# Edits to a minibinder against dephospho-CoA kinase

The target is dephospho-CoA kinase from Bacteroidia, or possibly one domain of it.

Target sequence: MKTIRLGVTGGIGSGKSVVCNLLRLYGIPVFDADREAKNLNDSSPVIREKLIGCFGPDLYRNDRLDRKMLAELIFNNEENLRMANAIIHPELARAFGEWAAERNGHPLVAIDAALLFEAGFQSMLDRTVTVVAPLETRIERVVKRDNLSPDQITARANCQLSDERKAELADFVILNDGRHSLLEQVDEILRTLLGR

Starting binder sequence: MPLTPADRKALDKSREVYEKYGGDKEKMFNKAYEVLKEYLKGASPEDVANFIERLAREPVSGQLKILIVMALAYAAGLKEPEDYIGFLQ

Structure prediction before any mutation:
């Protein structure tokens, strides 16, 4: 029986991580795209060679990516961001494919990716879900969590597809608005996907 | 899937925490963590999945359900507590 590949996305502060941890508690393996990208940036000779070719050897120190330097290089520079993503995203997609293939005994696996649609990852997935919360609520959560100003959070949110766009693209929408149960919505999605 | 006695105990204790400490999100979360850490001592991953499935259908508040899930995730080592406290109302 084919393993279903579910993509989970959502804007900054949407509650995507809570949904993904709920999936993990259900026994569904979840590939954390952000964490795995950080790991690949340090460990992948392909990514290292290409990033050095684009941005110079100072980007790496002791075989580890200087994340602050990369962040500065791509900040307010869409060309640099595009070049970095073009190097990283294919390797991340390949890693997810290998990770999922190793888990073919599970009826369902998931990838947790904030930039799922922006990176084009939906093409390797069977179904997608986006977690949506009101923008003001998302800002309040991130201010408390990350100690960032509302302006910094808004700037990050503007670099992502809107919740409306993600909702149009996704197969499922989870409303994290304080009025709808996350647990009931996830349960219903899992019942739909697993034929229960 | 029936709630086991352990599931019912964890639910009831978590409800008591929610009702008693709801005015202090950090204290409420920390107390719920203690309840679910104790629950996990005797629970397999399958037991946890069954508990969550039953909890989804329980006629209790959505905020209590979220508290339990997040405290379970933290007790299981999945995330830092401040990631979860910000989602409590």
């Amino acid at each position: 029986m084919k393993t279903i590949r579910l993509g989970v996305t959502g804007g900054i502060g949407s509650g995507k991580s809570v949904v993904c941890n709920l999936l993990r508690l259900y026994g569904i393996p979840v590939f954390d795209a952000d964490r795995e990208a950080k790991n690949l940036n340090d460990s992948s000779p392909v990514i290292r060679e290409k990033l050095i070719g684009c941005f110079g050897p100072d980007l790496y120190r002791n075989d580890r990516l200087d994340r602050k330097m990369l962040a500065e290089l791509i900040f307010n520079n869409e060309e640099n961001l595009r070049m970095a993503n073009a190097i990283i995203h294919p390797e991340l997609a390949r890693a997810f494919g290998e990770w999922a293939a190793e888990r073919n005994g599970h009826p369902l696996v998931a990838i947790d990716a904030a930039l799922l649609f922006e990176a084009g990852f939906q093409s390797m997935l069977d179904r997608t879900v986006t977690v949506v919360a009101p923008l003001e609520t998302r800002i309040e959560r991130v201010v408390k969590r990350d100690n960032l100003s509302p302006d910094q959070i808004t700037a990050r949110a503007n670099c992502q597809l809107s919740d409306e766009r993600k909702a149009e693209l996704a197969d499922f929408v989870i409303l994290n608005d304080g009025r709808h149960s996350l647990l009931e919505q996830v349960d219903e999605i899992l019942r739909t996907l697993l034929g229960r | 899937m029936p709630l086991t006695p352990a599931d019912r105990k964890a639910l009831d204790k978590s409800r008591e925490v929610y009702e008693k400490y709801g005015g202090d999100k950090e204290k409420m979360f920390n107390k719920a963590y203690e309840v679910l850490k104790e629950y996990l001592k005797g629970a397999s991953p399958e037991d946890v999945a069954n508990f969550i499935e039953r909890l989804a259908r329980e006629p209790v508040s959505g905020q209590l359900k979220i508290l339990i899930v997040m405290a379970l995730a933290y007790a299981a080592g999945l995330k830092e507590p401040e990631d979860y406290i910000g989602f409590l109302q």

Nothing here is measured: every structure and outcome comes from a computational prediction.

1. The first edit is I52L, in the binder's third helix, where the isoleucine rests against the target's L25 and Y26. Predicted affinity rises sharply, and this variant becomes the working design. Leucine keeps both contacts and also reaches target L22 and L183, while binder A73 eases away from target N21. The two side chains are the same size but branch at different points, so the gain probably comes from a better fit to this hydrophobic patch.

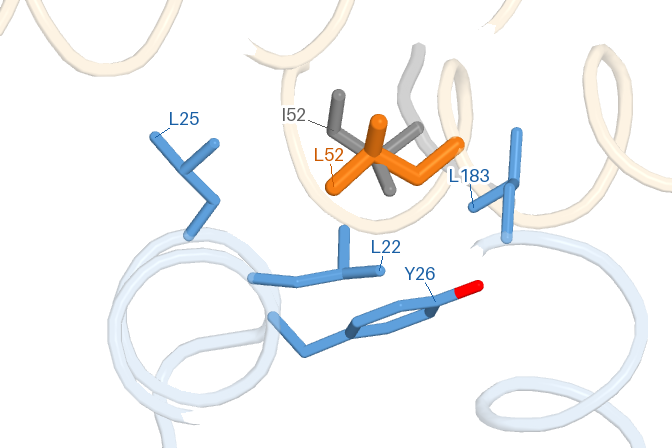
I52L, with the old side chain in gray, the new one in orange, and target residues L22, L25, Y26 and L183 in blue. Here and below, any dashes link polar atoms that lie close in one sampled model; the discussion ignores those that don't recur across predictions.

2. P45A replaces a third-helix proline that only grazes target L25. The variant is a poorer predicted binder than the working design, so proline stays. Alanine makes the same marginal contact, and a salt bridge appears between binder E53 and target R191. These contacts do not explain the loss, though proline's rigid ring may help set the local backbone shape.

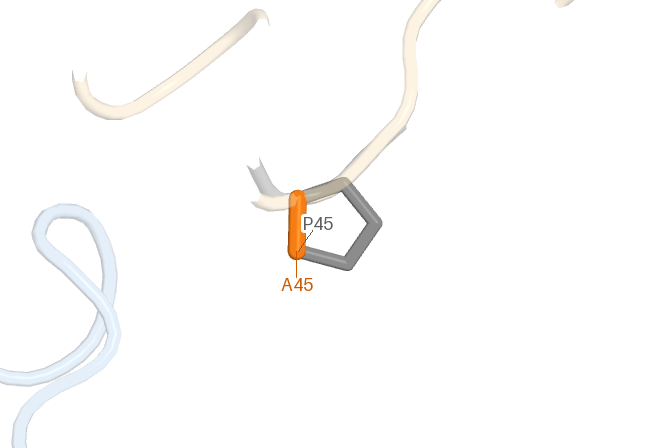
P45A, with no target residue near enough to be shown.

3. In the fourth helix, K65Y changes a lysine that lies against target L183 and forms a salt bridge with E184. The result is far inferior by the score and is set aside. No reliable bound arrangement emerges. Tyrosine cannot replace the charge pairing, and its stiff ring may fit badly where a flexible chain was.

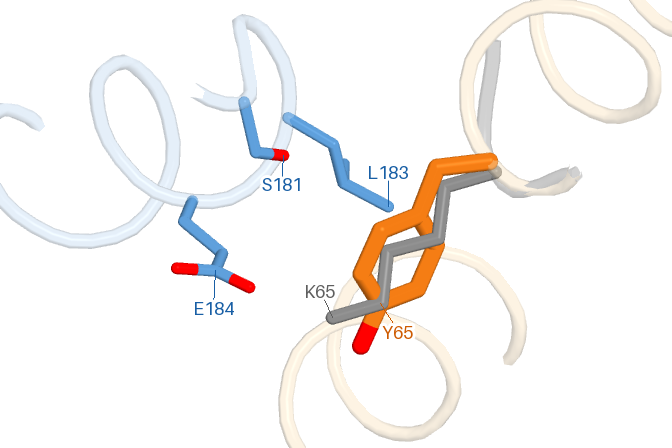
K65Y laid onto the working design's pose, beside target S181, L183 and E184.

4. One turn along that helix, V69W swaps out a valine nestled against target L22 and L183. Predicted affinity falls steeply, and valine is kept. Tryptophan touches target V18 and L22, the binder shifts, and its I66 loses contact with target L182. The large ring system seems to need more room than this site offers.

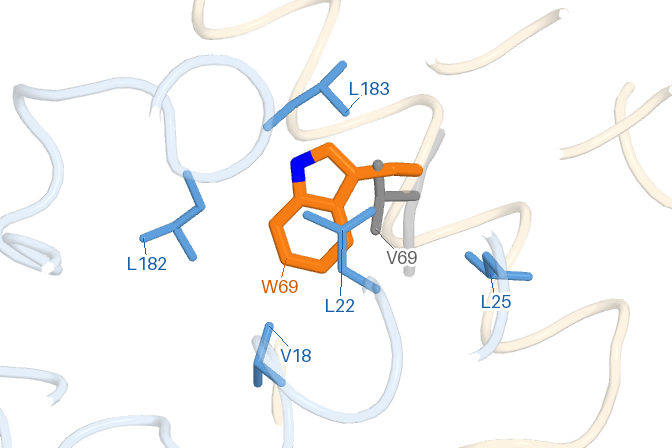
V69W among target V18, L22, L25, L182 and L183.

5. E53K reverses the charge of a third-helix glutamate that, in the working design, forms a salt bridge with target R196. This variant is predicted to bind much more weakly and is dropped. Lysine now puts a positive charge near that arginine. Trading attraction for repulsion may contribute, although one substitution cannot show that charge is what decides the result.

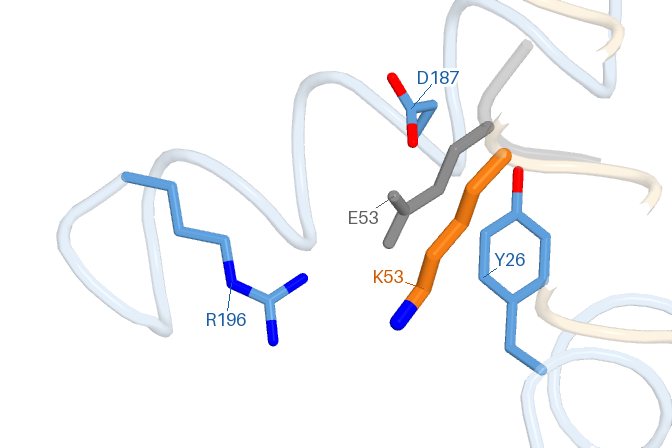
E53K near target Y26, D187 and R196.

6. L52F puts an aromatic ring in place of the leucine that contacts target L22, L25, Y26 and L183. It is a far poorer predicted binder, so leucine remains. The binder can no longer be placed on the target with confidence. Phenylalanine is hydrophobic too, which suggests that its bulk or flat shape is the difficulty.

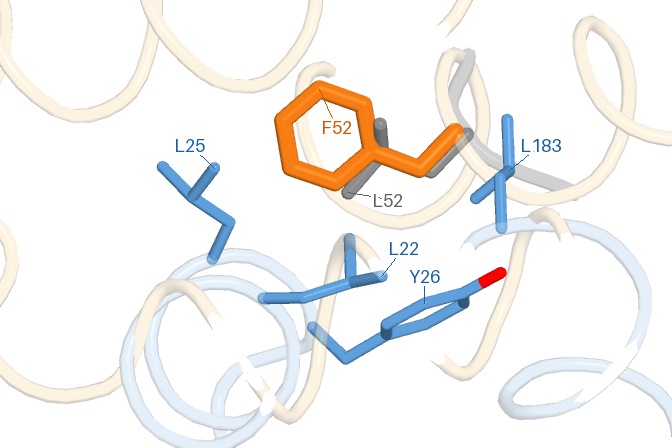
L52F superimposed on the working design's pose, with target L22, L25, Y26 and L183.

7. F87Y adds a hydroxyl to a ring in the binder's C-terminal loop that sits against target G15, V18 and R141. Predicted affinity is essentially unchanged, and the edit is not carried forward. Tyrosine preserves those contacts and adds a hydrogen bond to R141. The new bond may only repay the cost of taking polar groups out of water.

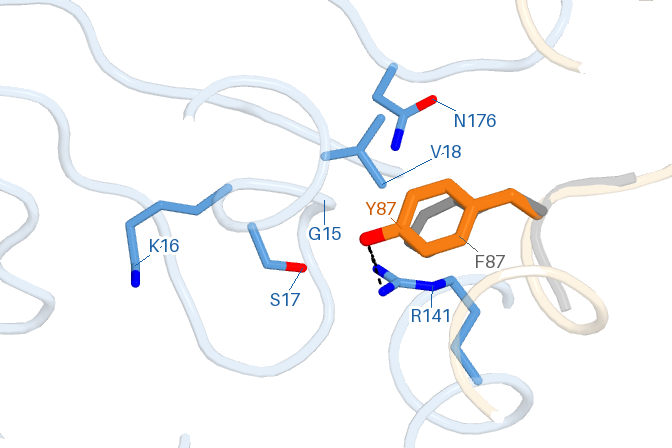
F87Y with target G15, K16, S17, V18, R141 and N176.

8. E53D shortens the glutamate paired with target R196 while keeping its negative charge. By the score, the variant is far inferior, and the working design stands. Aspartate loses that salt bridge and lies near the target's similarly charged D187, which now pairs with binder R57. The shorter reach may leave the acid in an unfavorable spot, and the new pairing evidently does not compensate.

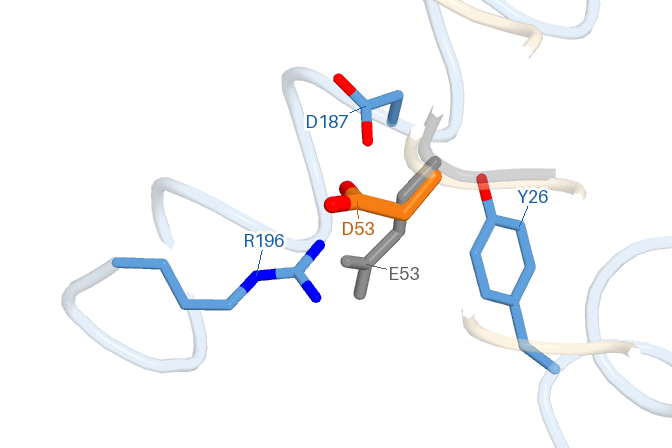
E53D alongside target Y26, D187 and R196.

9. L55A trims a third-helix leucine that leans on target L183. The variant is predicted to bind far more weakly and is not kept. Its position on the target becomes uncertain. A methyl group probably cannot supply the packing that leucine provides, whether against the target or within the binder itself.

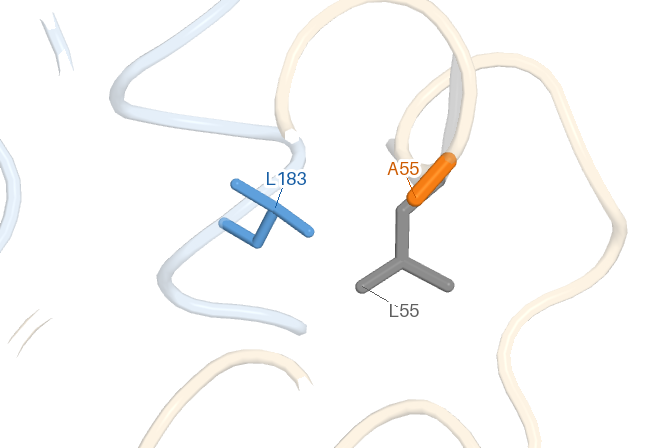
L55A overlaid on the working design's pose, next to target L183.

10. Next door, A56I enlarges an alanine that sits against target L183 and D187. Predicted affinity falls a long way, so alanine stays. The prediction gives no dependable complex to inspect. A likely reading is that the binder's helix passes too close to the target here to accommodate a larger, branched side chain.

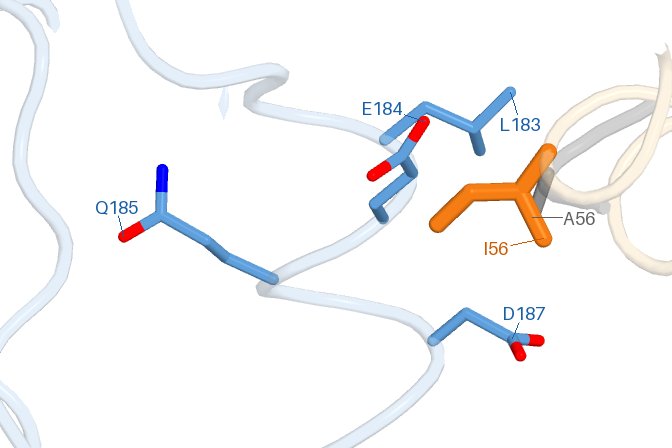
A56I laid onto the working design's pose, with target L183, E184, Q185 and D187.

11. A73K puts a long, charged side chain in the fourth helix, where alanine only brushes target N21 and L25. This is a poorer predicted binder and is left behind. The binder docks differently, with the lysine contacting target L183, hydrogen bonding to Y26 and forming a salt bridge with D187. Those contacts look attractive, but they belong to another arrangement that appears less favorable overall.

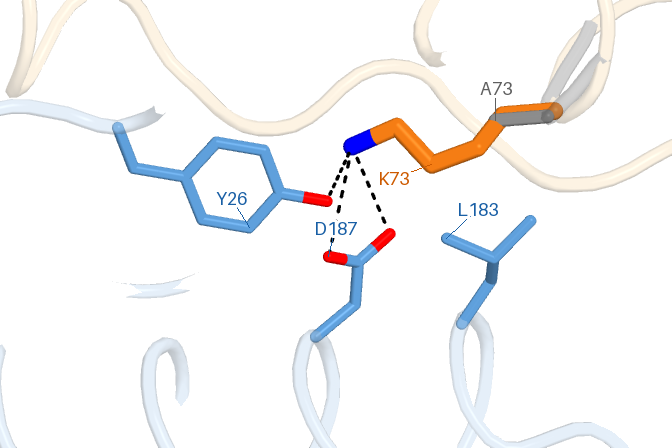
A73K with the old binder laid onto the new pose, near target Y26, L183 and D187.

12. E53R exchanges the glutamate that pairs with target R196 for arginine. The variant is predicted to bind more tightly, and the working design now carries I52L/E53R. The contacts do not explain this: the salt bridge is gone, and arginine sits near the like charge of R196, just as lysine did. Its longer reach or broader charged group could matter, but charge alone cannot account for the results at this position.

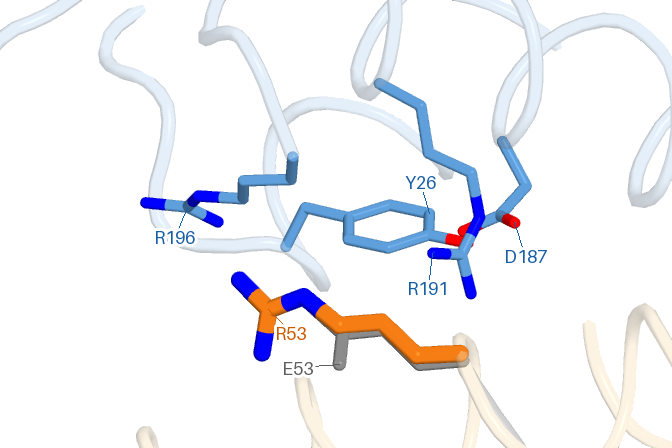
E53R with target Y26, D187, R191 and R196.

13. L52Y brings tyrosine to the site where leucine meets target L22, L25, Y26 and L183. Against the updated working design, predicted affinity falls sharply, and leucine is retained. As with phenylalanine, no trustworthy binding pose is found. Both results point to a space that fits leucine but not an aromatic ring, and burying a hydroxyl could add a further cost.

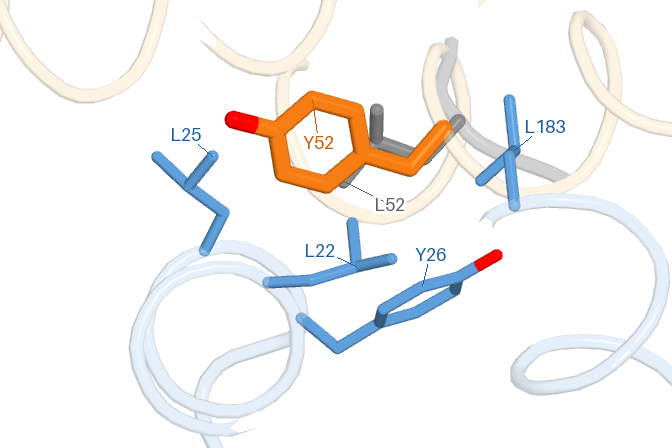
L52Y overlaid on the working design's pose, among target L22, L25, Y26 and L183.

14. L55F substitutes phenylalanine for the leucine resting on target L183. The variant is much inferior by the score and is discarded. The ring hardly reaches L183, and the binder slides. Binder A49 and V60 pick up target L25 and R179, respectively, and the backbone of binder A56 hydrogen bonds to target S181. However, binder L52 loses target L22, L25 and Y26, which probably outweighs those additions.

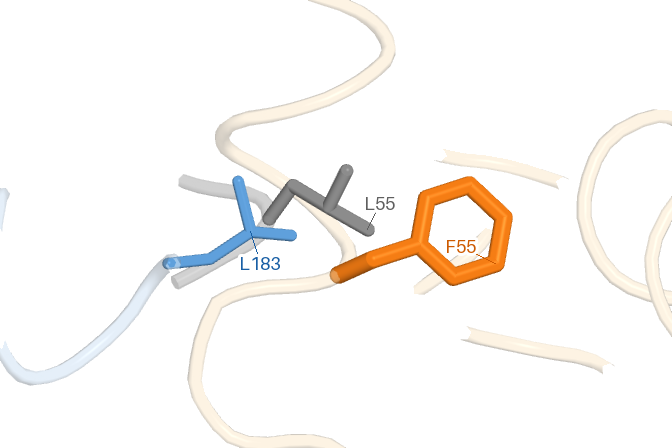
L55F beside target L183.

15. R57K alters a third-helix arginine that lies near another positive residue, target R191. The variant is about level with the working design by the score, so arginine stays. Lysine leaves the same like charges close together. The choice between these two basic side chains seems to matter little here, in contrast to binder position 53.

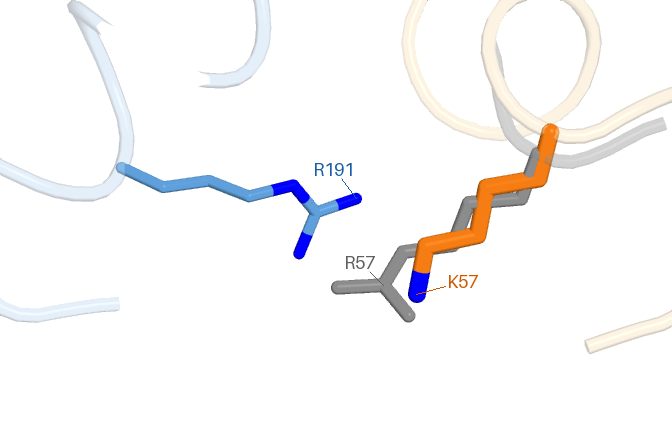
R57K next to target R191.

16. L55E introduces an acid in place of the leucine that contacts target L183. The outcome is a much poorer predicted binder, which is not taken forward. The prediction fails to settle on a convincing complex. A charged group is probably costly against a hydrophobic partner, and together with alanine and phenylalanine, this suggests the site needs both leucine's shape and its nonpolar character.

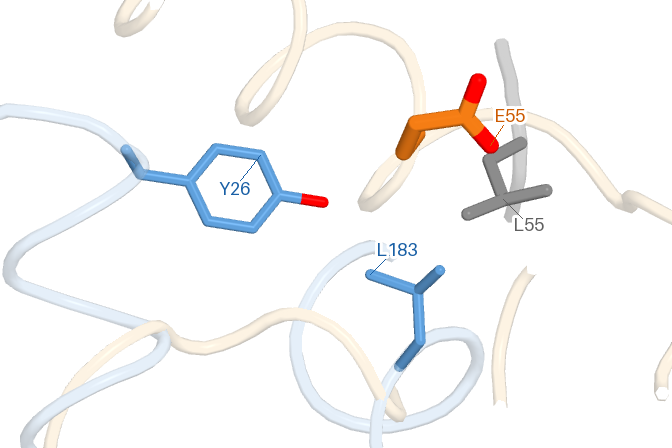
L55E superimposed on the working design's pose, with target Y26 and L183.

17. K79G removes a loop side chain at a position that only skims target N21. Predicted affinity holds roughly steady, and the working design keeps lysine. Glycine is just as peripheral. Elsewhere, binder Y84 gains contact with target V18, while binder F87 gains target S14 and loses L182. The lysine side chain apparently contributes little to the interface.

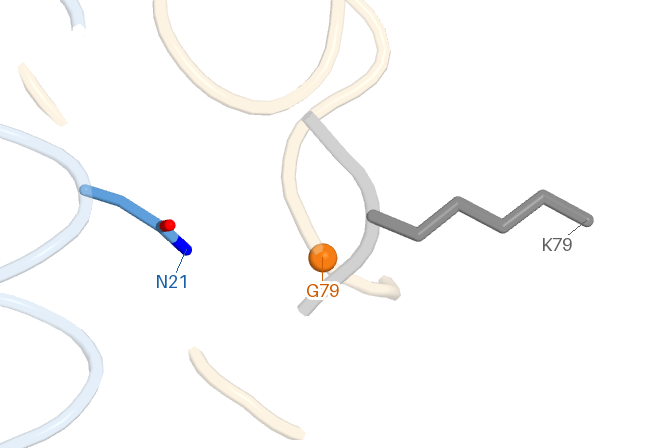
K79G near target N21.

18. I66N places a polar amide in the fourth helix, where isoleucine presses against target L182. Predicted affinity rises, and the edit joins the working design. Asparagine hydrogen bonds to the backbone of target H180 and L182. Nearby, binder Q63 gains target R179, and binder K65 trades its packing against target L183 for S181 and E184, while binder F87 loses target L182. The likely benefit is that the amide satisfies backbone groups that isoleucine could only cover.

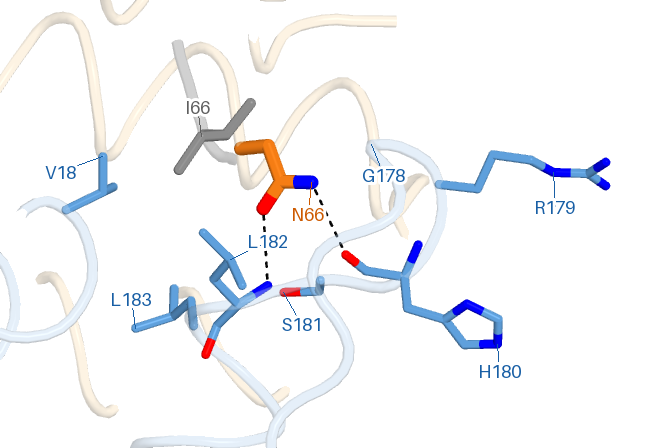
I66N with target V18 and the stretch from G178 to L183.

The best design overall carries I52L/E53R/I66N. It is a far better predicted binder than the starting design, and its interface is modelled with confidence.

Final binder sequence: MPLTPADRKALDKSREVYEKYGGDKEKMFNKAYEVLKEYLKGASPEDVANFLRRLAREPVSGQLKNLIVMALAYAAGLKEPEDYIGFLQ

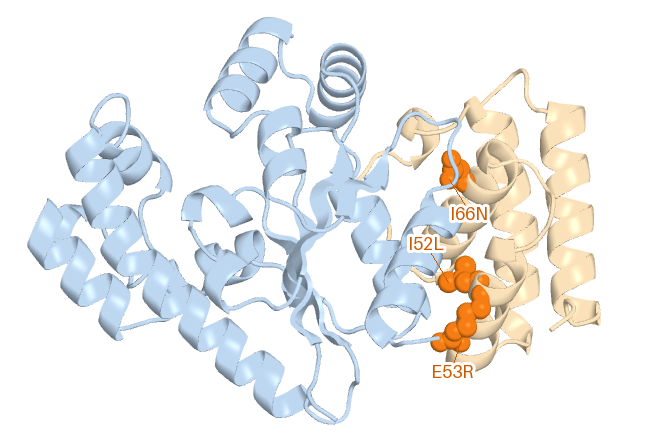
The whole final complex, with the target in pale blue, the binder in pale orange, and side chains that differ from the start as orange spheres.

What the predictions favor for this target is, first, a close aliphatic fit to the patch formed by its L22, L25, Y26 and L183. The binder supplies this with leucines at 52 and 55, a small alanine at 56 and a compact valine at 69. Shape appears to count as much as hydrophobicity, since even isoleucine is far behind leucine at 52.

Beside that patch, the predictions favor well-placed polar groups: asparagine at binder position 66 to meet the backbone of target H180 and L182, and lysine at binder position 65 to pair with target E184. Arginine is the best residue tried at binder position 53, for reasons the contacts leave open, and proline is preferred to alanine at 45. At binder position 87, either phenylalanine or tyrosine can cover target G15, V18 and R141, while binder positions 57 and 79 tolerate the edits tried.

The predictions argue against aromatic rings at binder positions 52, 55, 65 and 69, extra bulk at 56, a small or acidic residue at 55, lysine or aspartate at 53, and lysine at 73. An added hydrogen bond or salt bridge is no guarantee of higher predicted affinity, especially when the binder has to move to make it.